# Mutating a nanobody against a DUF2218 protein

The target is a DUF2218 domain-containing protein from Actinomycetes.

Target sequence: MLRTQARVPTPSANRYAKQLCSHFSHRVKAEWSPPTGFIEFPRGGTCHLRADTDGLLLIAEATVPELLDRIRVTVGGHLERFARRDGLEVTWE

Starting nanobody, numbered sequentially rather than by an antibody scheme: QVQLVESGGGLVQAGDSLRLSCAASGRTFSVYEMGWFRQAPGKERERVASIDLLYDSTDYADSVKGRFTISRDNAKRTLYLQMNTLKPEDTAVYYCAAEGLRGRWYWGQGTQVTVSS

The predicted pose of the binder on its target:
């Protein structure tokens, strides 16, 4: 299982985590039960979310590198789109 | 960098069908969503259809729902727009577009679609 994570500093971690899970729940299984949540993607990929007062932690996991790359770009891209006014950027380790 | 090249535009009559293609090249892993936009003379560019690149979720403008279908072939890095039951109001330059990280957008040069009555 391959993994990467991103720590996203923001005072609005809970709001963005809820928005991310809500967005994806229209197509895949996704739940936000603060302070944690998850998104289950096809082919066994996942993204776990944890919100705290300092920010949002995103943990992406997948069985193959191209799936992991697609997940991090998709989750990161949507979060950046939601938070465009805040100038939020998602950097994966 | 991502380069997008559209093809398949032309002059057709109302009721006809037309299929647009968009060949994508470069760092295509850096984008997460692709779509088709159009711009008619004197109007602002508008989204026609979009597709998520992870699980192929699609979205359409109300004006084209039921008539247009977006799809892609991942192996060929090609995006398609099948346009059925074309109307004169569909006349526009159609652009292939992709959105990546950091709010970066990539655009093709456009292909003209003209629908005569």
């Amino acid at each position: 299982m391959l993994r990467t994570q991103a720590r996203v500093p923001t005072p609005s971690a809970n709001r963005y985590a809820k928005q991310l899970c809500s967005h994806f729940s229209h197509r895949v299984k996704a739940e936000w039960s603060p302070p944690t949540g998850f998104i289950e993607f096809p082919r066994g990929g996942t993204c776990h979310l944890r919100a705290d007062t300092d920010g949002l932690l995103l943990i992406a996991e997948a069985t193959v590198p191209e799936l992991l790359d697609r997940i991090r770009v998709t989750v990161g891209g949507h979060l950046e789109r939601f938070a465009r006014r805040d100038g939020l950027e998602v950097t994966w380790e | 960098q991502v380069q997008l090249v559209e093809s398949g535009g032309g002059l057709v009559q109302a009721g006809d069908s037309l299929r647009l293609s968009c060949a994508a090249s470069g760092r295509t892993f850096s984008v997460y969503e692709m779509g088709w936009f159009r711009q008619a003379p004197g109007k602002e560019r508008e989204r026609v259809a979009s597709i998520d690149l992870l699980y192929d979720s699609t979205d359409y403008a109300d004006s084209v729902k039921g008539r247009f279908t977006i799809s892609r072939d991942n192996a060929k890095r090609t995006l398609y727009l099948q346009m059925n039951t074309l109307k004169p109001e569909d006349t526009a330059v159609y652009y292939c577009a992709a959105e990546g990280l950091r709010g970066r957008w990539y655009w093709g040069q456009g292909t003209q679609v003209t629908v005569s009555s």

All structures here are computer models, and the effects on binding are predicted from them rather than measured.

## 1. L54K

The binder's L54, in CDR2, lies against the target's F41, R70, I71 and T74. The predicted annotation for L54K is strongly affinity-reducing, so the starting design remains the current lead. The mutant finds no reliable binding position. Lysine probably brings an unwelcome charge to a largely nonpolar patch bordered by an arginine.

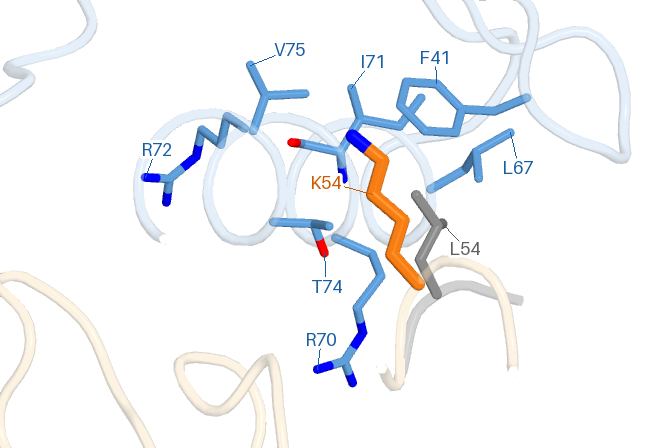
L54K overlaid on the earlier design's pose, with the old side chain gray, the new one orange and target residues, including F41, R70, I71 and T74, blue. Only one of the repeated predictions is pictured each time, with dashes for its possible hydrogen bonds; the description keeps to bonds found in a majority of the models.

## 2. T28I

The binder's T28, in CDR1, only grazes the target's R70. The complex bearing T28I is predicted to be tighter than with the current lead, and the mutation is carried forward. Isoleucine trades a hydroxyl for more hydrocarbon but makes the same marginal contact, so the interface does not explain the gain.

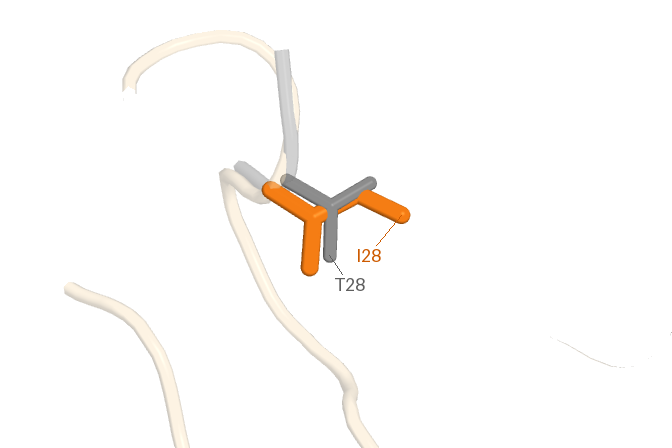
T28I in close-up, with no target residue near enough to be drawn.

## 3. D56G

The binder's D56, in CDR2, has no lasting contact with the target. The thing to know about D56G is that it is predicted to weaken the interaction, and it is discarded. Glycine makes no lasting contact either. The cause may be indirect, such as a more flexible loop or the loss of negative charge near an arginine-rich surface.

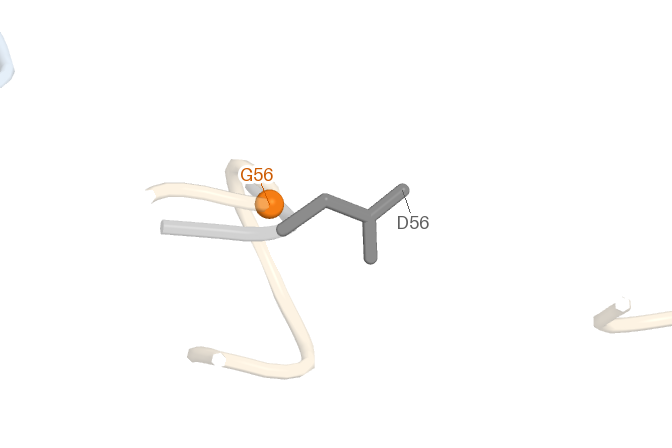
D56G in close-up, with no target residue within drawing range.

## 4. Y32R

The binder's Y32, in CDR1, rests on the target's V73, T74, G77, H78 and R81, hydrogen-bonding to R81 and the G77 backbone. Mutant Y32R behaves in the model as a compromised binder and is dropped.

The arginine gains no stable hold, and the nanobody shifts. Binder F29 now meets target D69, while binder L53 and D56 engage target R43. However, binder E33 loses its salt bridge to target R81, and binder L54 and S57 lose their packing with target I71 and R27, respectively. The tyrosine ring seems to anchor the original pose.

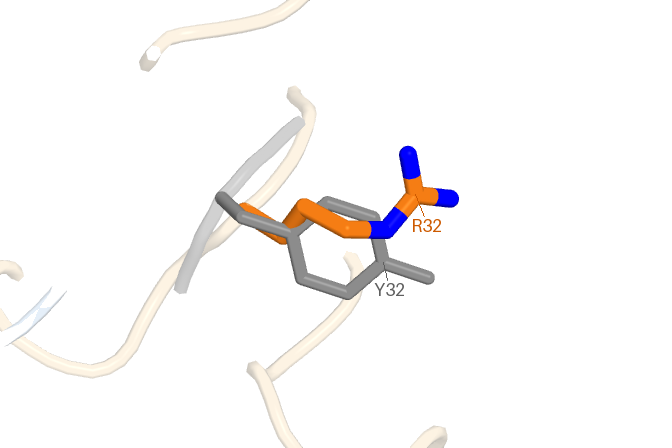
Y32R with the old binder overlaid on the new pose and no target residue close enough to show.

## 5. S57W

The binder's S57, in CDR2, touches and hydrogen-bonds to the target's R27. S57W leaves the nanobody a stronger binder by prediction, and this mutant becomes the current lead.

Tryptophan gives up the hydrogen bond but spreads across target F24, R27 and V28. Binder Y55 gains contact with target R43 and a hydrogen bond to the P42 backbone, and the backbone of binder F29 bonds to target R70, although binder L54 slips off target I71. The broad indole probably covers nonpolar surface that serine cannot reach.

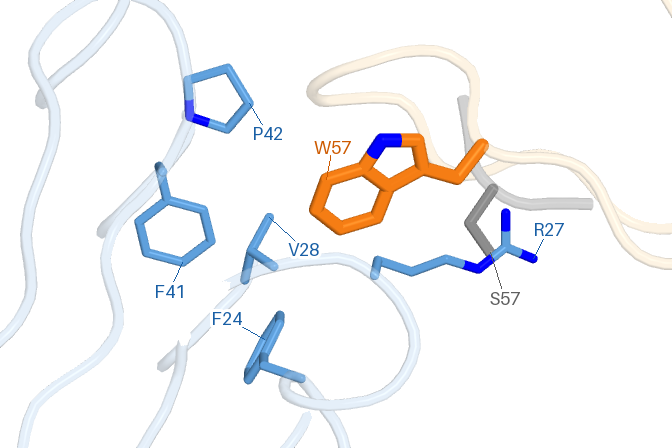
S57W beside target F24, R27, V28, F41 and P42.

## 6. E33I

The binder's E33, in CDR1, forms a salt bridge with the target's R81. In the predictions, E33I appears to impair binding severely, and it is not kept. No convincing complex emerges. Isoleucine can offer R81 neither a countercharge nor hydrogen bonds, which suggests that this ion pair is central to recognition.

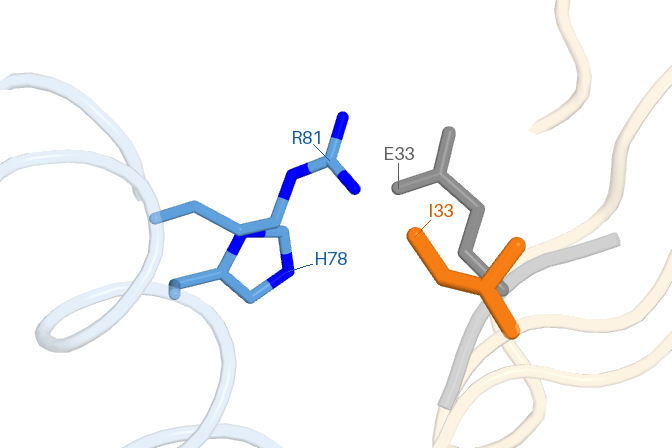
E33I near target H78 and R81.

## 7. G103N

The binder's G103, in CDR3, just brushes the target's E80. The computed annotation for G103N is affinity-enhancing, and it joins T28I and S57W in the current lead. Asparagine hydrogen-bonds to the backbone of target E80, and both bonds to and leans against target R84. An amide can donate and accept hydrogen bonds, which likely suits this polar edge.

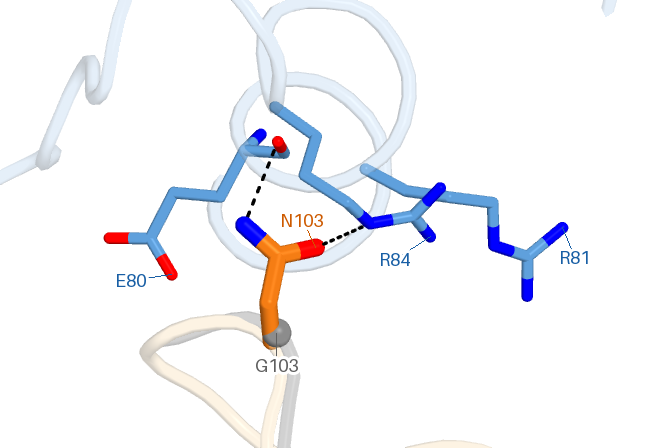
G103N with target E80, R81 and R84.

## 8. L101P

The binder's L101, in CDR3, sits against the target's V73. The modelled complex bearing L101P is likely looser than with the current lead, so leucine stays. Proline still touches V73; binder R102 gains a hydrogen bond to target T91, and binder L54 loses contact with target T74. These small changes give no clear explanation, but proline's constrained backbone and missing amide hydrogen may suit the loop poorly.

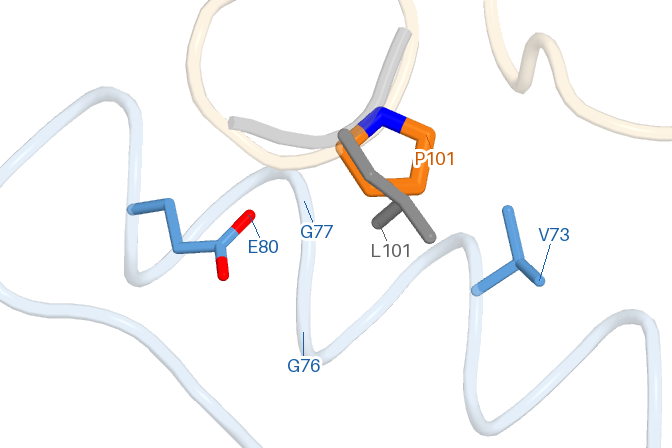
L101P alongside target V73, G76, G77 and E80.

## 9. L54I

In the current lead, binder L54 contacts target F41, R70, I71 and T74. The point about L54I is that it is expected to leave the interaction much as it is, and it is not adopted. Isoleucine keeps only R70 and T74, while binder W57 picks up target P42 and binder R102 settles against target E80. An aliphatic side chain of similar size seems adequate even without every leucine contact.

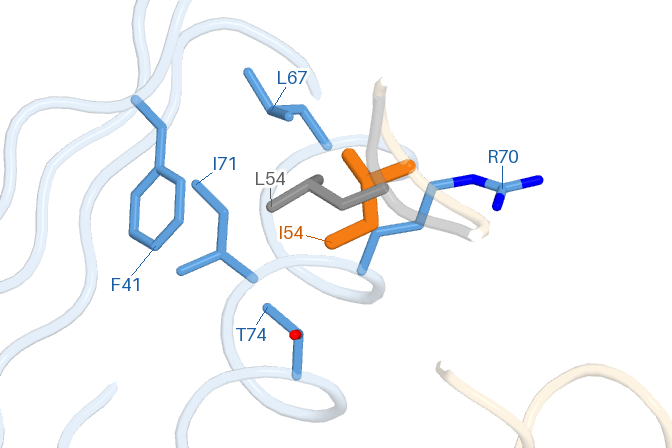
L54I among target F41, L67, R70, I71 and T74.

## 10. Y32D

Binder Y32 covers the target helix from V73 to R81, hydrogen-bonding to G77 and R81. Mutant Y32D is modelled as a badly compromised binder and is set aside. It yields no dependable docking arrangement. Aspartate could in principle pair with R81, but it is probably too short and polar to replace the ring's packing.

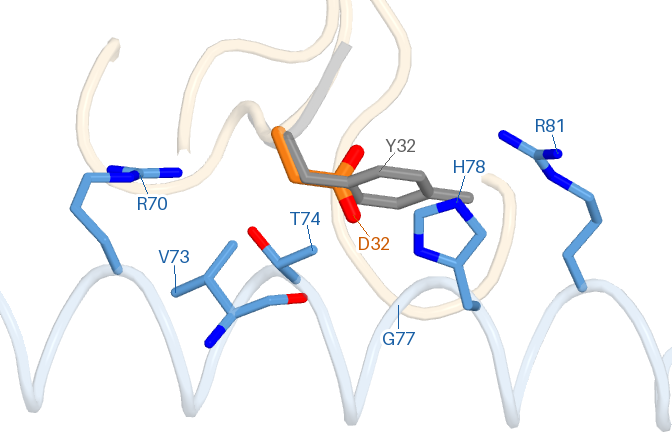
Y32D overlaid on the earlier design's pose, with target R70, V73, T74, G77, H78 and R81.

## 11. V31T

The binder's V31, in CDR1, hydrogen-bonds to the target's R70 through its backbone. V31T leaves the nanobody about as good a binder in the predictions, and the current lead stands. Threonine preserves the bond, presumably because a main-chain interaction asks little of the side chain.

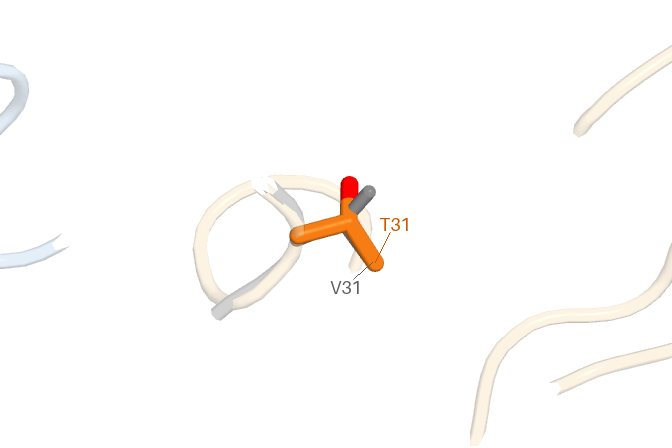
V31T in close-up, with no target residue near enough to appear.

## 12. Y55H

The binder's Y55, in CDR2, lies along the target's F41, P42 and R43 and hydrogen-bonds to the P42 backbone. Y55H appears to have little effect on predicted binding and is not carried forward. Histidine keeps the packing with F41 and P42 but loses R43 and the hydrogen bond, while binder R102 gains packing with target E80. A smaller ring may supply most of what matters here.

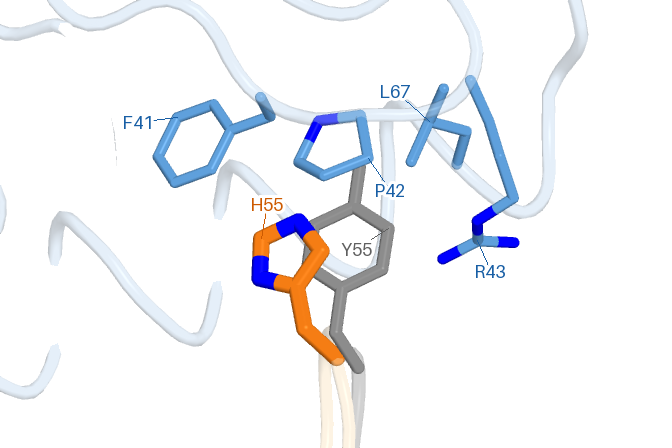
Y55H next to target F41, P42, R43 and L67.

## 13. Y32S

Binder Y32 lays its ring over target V73, T74, G77, H78 and R81, with hydrogen bonds to G77 and R81. The predicted annotation for Y32S is sharply affinity-reducing, and tyrosine is retained. The model cannot place this mutant with any certainty. Serine has a hydroxyl too, but without the ring's reach and surface that is apparently not enough.

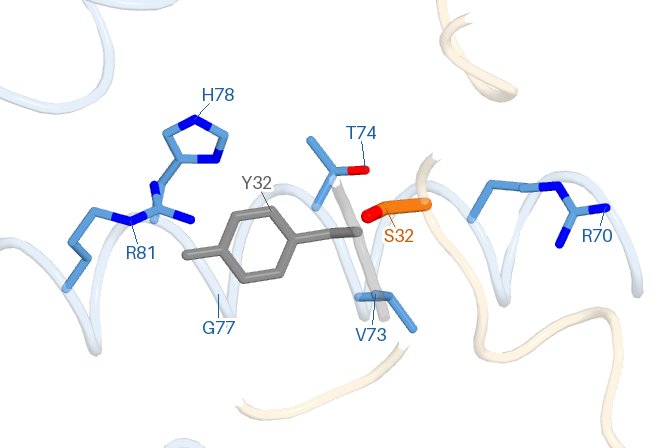
Y32S with target R70, V73, T74, G77, H78 and R81.

## 14. L54Y

Binder L54 occupies the patch formed by target F41, R70, I71 and T74. With L54Y, the complex is expected to be looser than with the current lead, and the mutation is dropped. Tyrosine touches only R70. Its long, rigid side chain probably cannot settle where a compact aliphatic one fits.

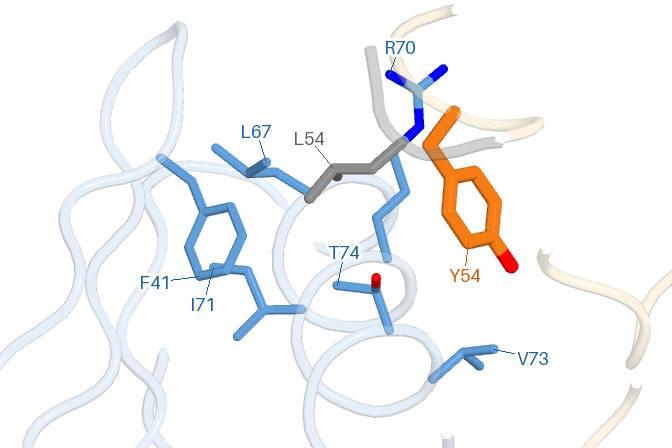
L54Y amid target F41, L67, R70, I71, V73 and T74.

## 15. Y32R

This mutation is now made in a lead that includes S57W and G103N, where binder Y32 still spans target V73 to R81 with its hydrogen bonds intact. The thing to know about Y32R here is that it is predicted to weaken the interaction greatly, so it is discarded.

Arginine reaches target V73 and T74 and hydrogen-bonds to H78, but puts its positive charge close to R81. Binder E33 again loses its salt bridge, and binder Y55 loses its contact with target R43 and its bond to P42. New contacts from binder I28 and L53 to target R70, and from binder F29 to target E66, do not compensate. Charge repulsion likely compounds the loss of the ring.

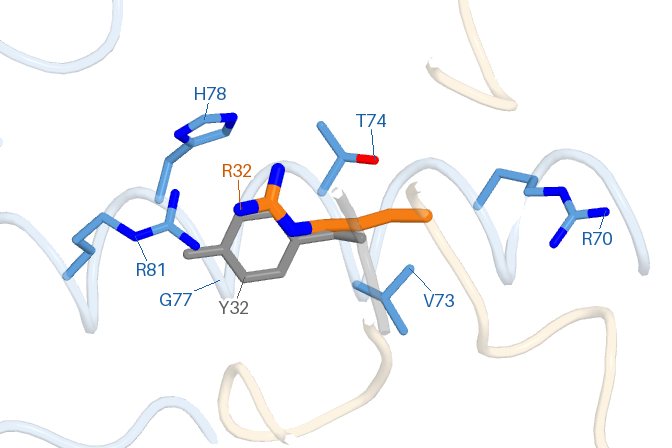
Y32R facing target R70, V73, T74, G77, H78 and R81.

## 16. L53A

The binder's L53, in CDR2, makes only glancing contact with the target's R70. Mutant L53A behaves in the model as roughly equivalent to the current lead, which is retained. Alanine has no persistent target contact, and binder L54 loses touch with target F41. The leucine at position 53 probably contributes little.

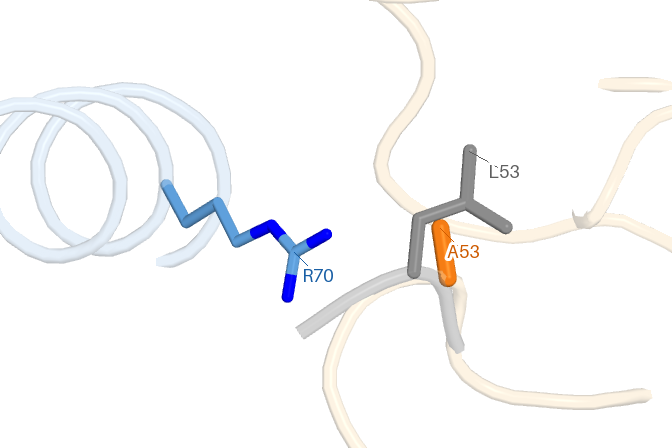
L53A near target R70.

## 17. L54V

Binder L54 nestles against target F41, R70, I71 and T74. L54V leaves the nanobody an about equally good binder by computation, and it is not taken up. Like isoleucine, valine keeps R70 and T74. Binder Y55 and W57 gain contact with target L67 and P42, respectively, while binder F29 and V31 lose their backbone bonds to target R70. Compact hydrocarbon again seems sufficient.

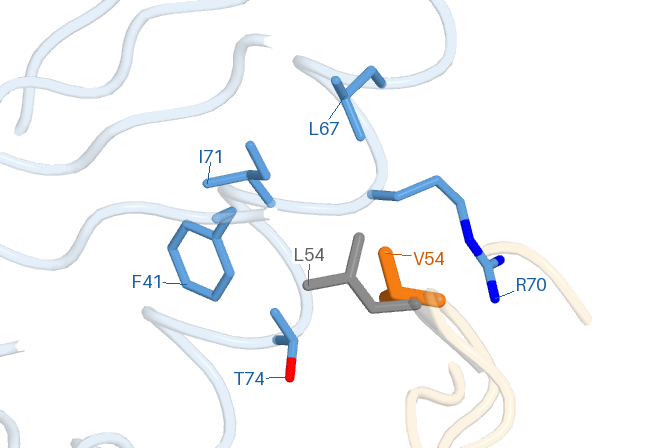
L54V with target F41, L67, R70, I71 and T74.

## 18. V31M

Binder V31 holds target R70 through a backbone hydrogen bond. V31M appears to make no real difference to predicted binding, so the current lead is unchanged. The bond survives; binder E99 gains packing with target R81, and binder L54 loses it with target T74. As with threonine, the backbone seems to do the work.

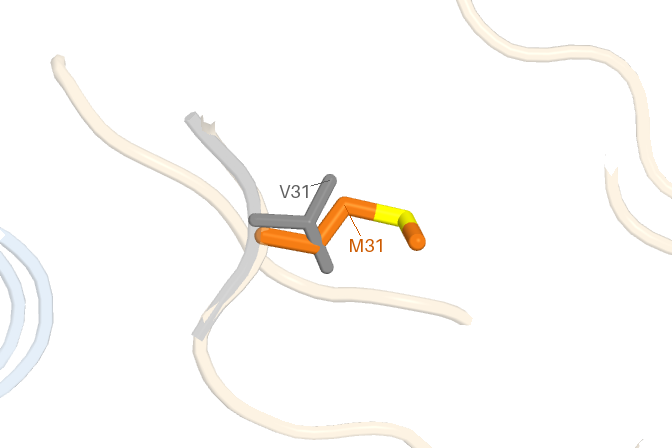
V31M in close-up, with no target residue close enough to be shown.

## The final design

The best design combines T28I, S57W and G103N, and is predicted to bind far better than the starting nanobody, with a confidently modelled interface.

Final sequence: QVQLVESGGGLVQAGDSLRLSCAASGRIFSVYEMGWFRQAPGKERERVASIDLLYDWTDYADSVKGRFTISRDNAKRTLYLQMNTLKPEDTAVYYCAAEGLRNRWYWGQGTQVTVSS

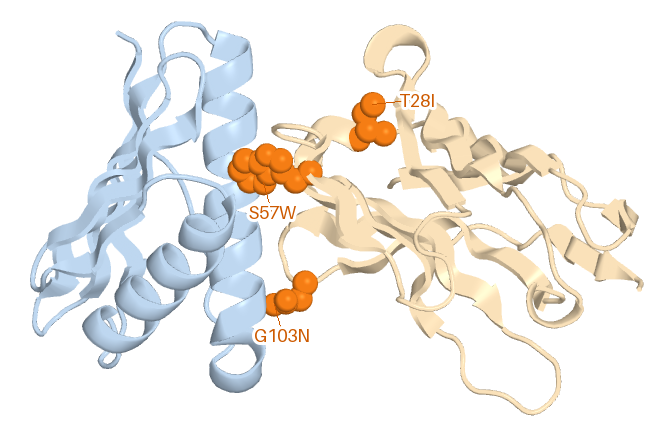
The whole final complex, with the target pale blue, the binder pale orange and the side chains that differ from the start as orange spheres.

## What the target asks of a binder

The predictions favor an interface centered on the target helix that carries R70 through R81. Binder position 32 wants tyrosine lying across it, and position 33 wants glutamate paired with target R81. Binder E99 also pairs with R81, and binder R102 with target E80 and E89, though neither was mutated.

In CDR2, the models favor a compact aliphatic residue at 54, whether leucine, isoleucine or valine. Tyrosine or histidine at 55 serves against target F41 and P42, and tryptophan at 57 covers target R27 and V28. In CDR3, asparagine at 103 suits target E80 and R84. Isoleucine at 28 is preferred to threonine for reasons the contacts do not reveal, while positions 31 and 53 tolerate the substitutions tried.

The predictions disfavor small or charged residues at 32, loss of the acid at 33, and lysine or tyrosine at 54. They also argue against glycine at 56 and proline at 101, where loop conformation may matter more than direct contact.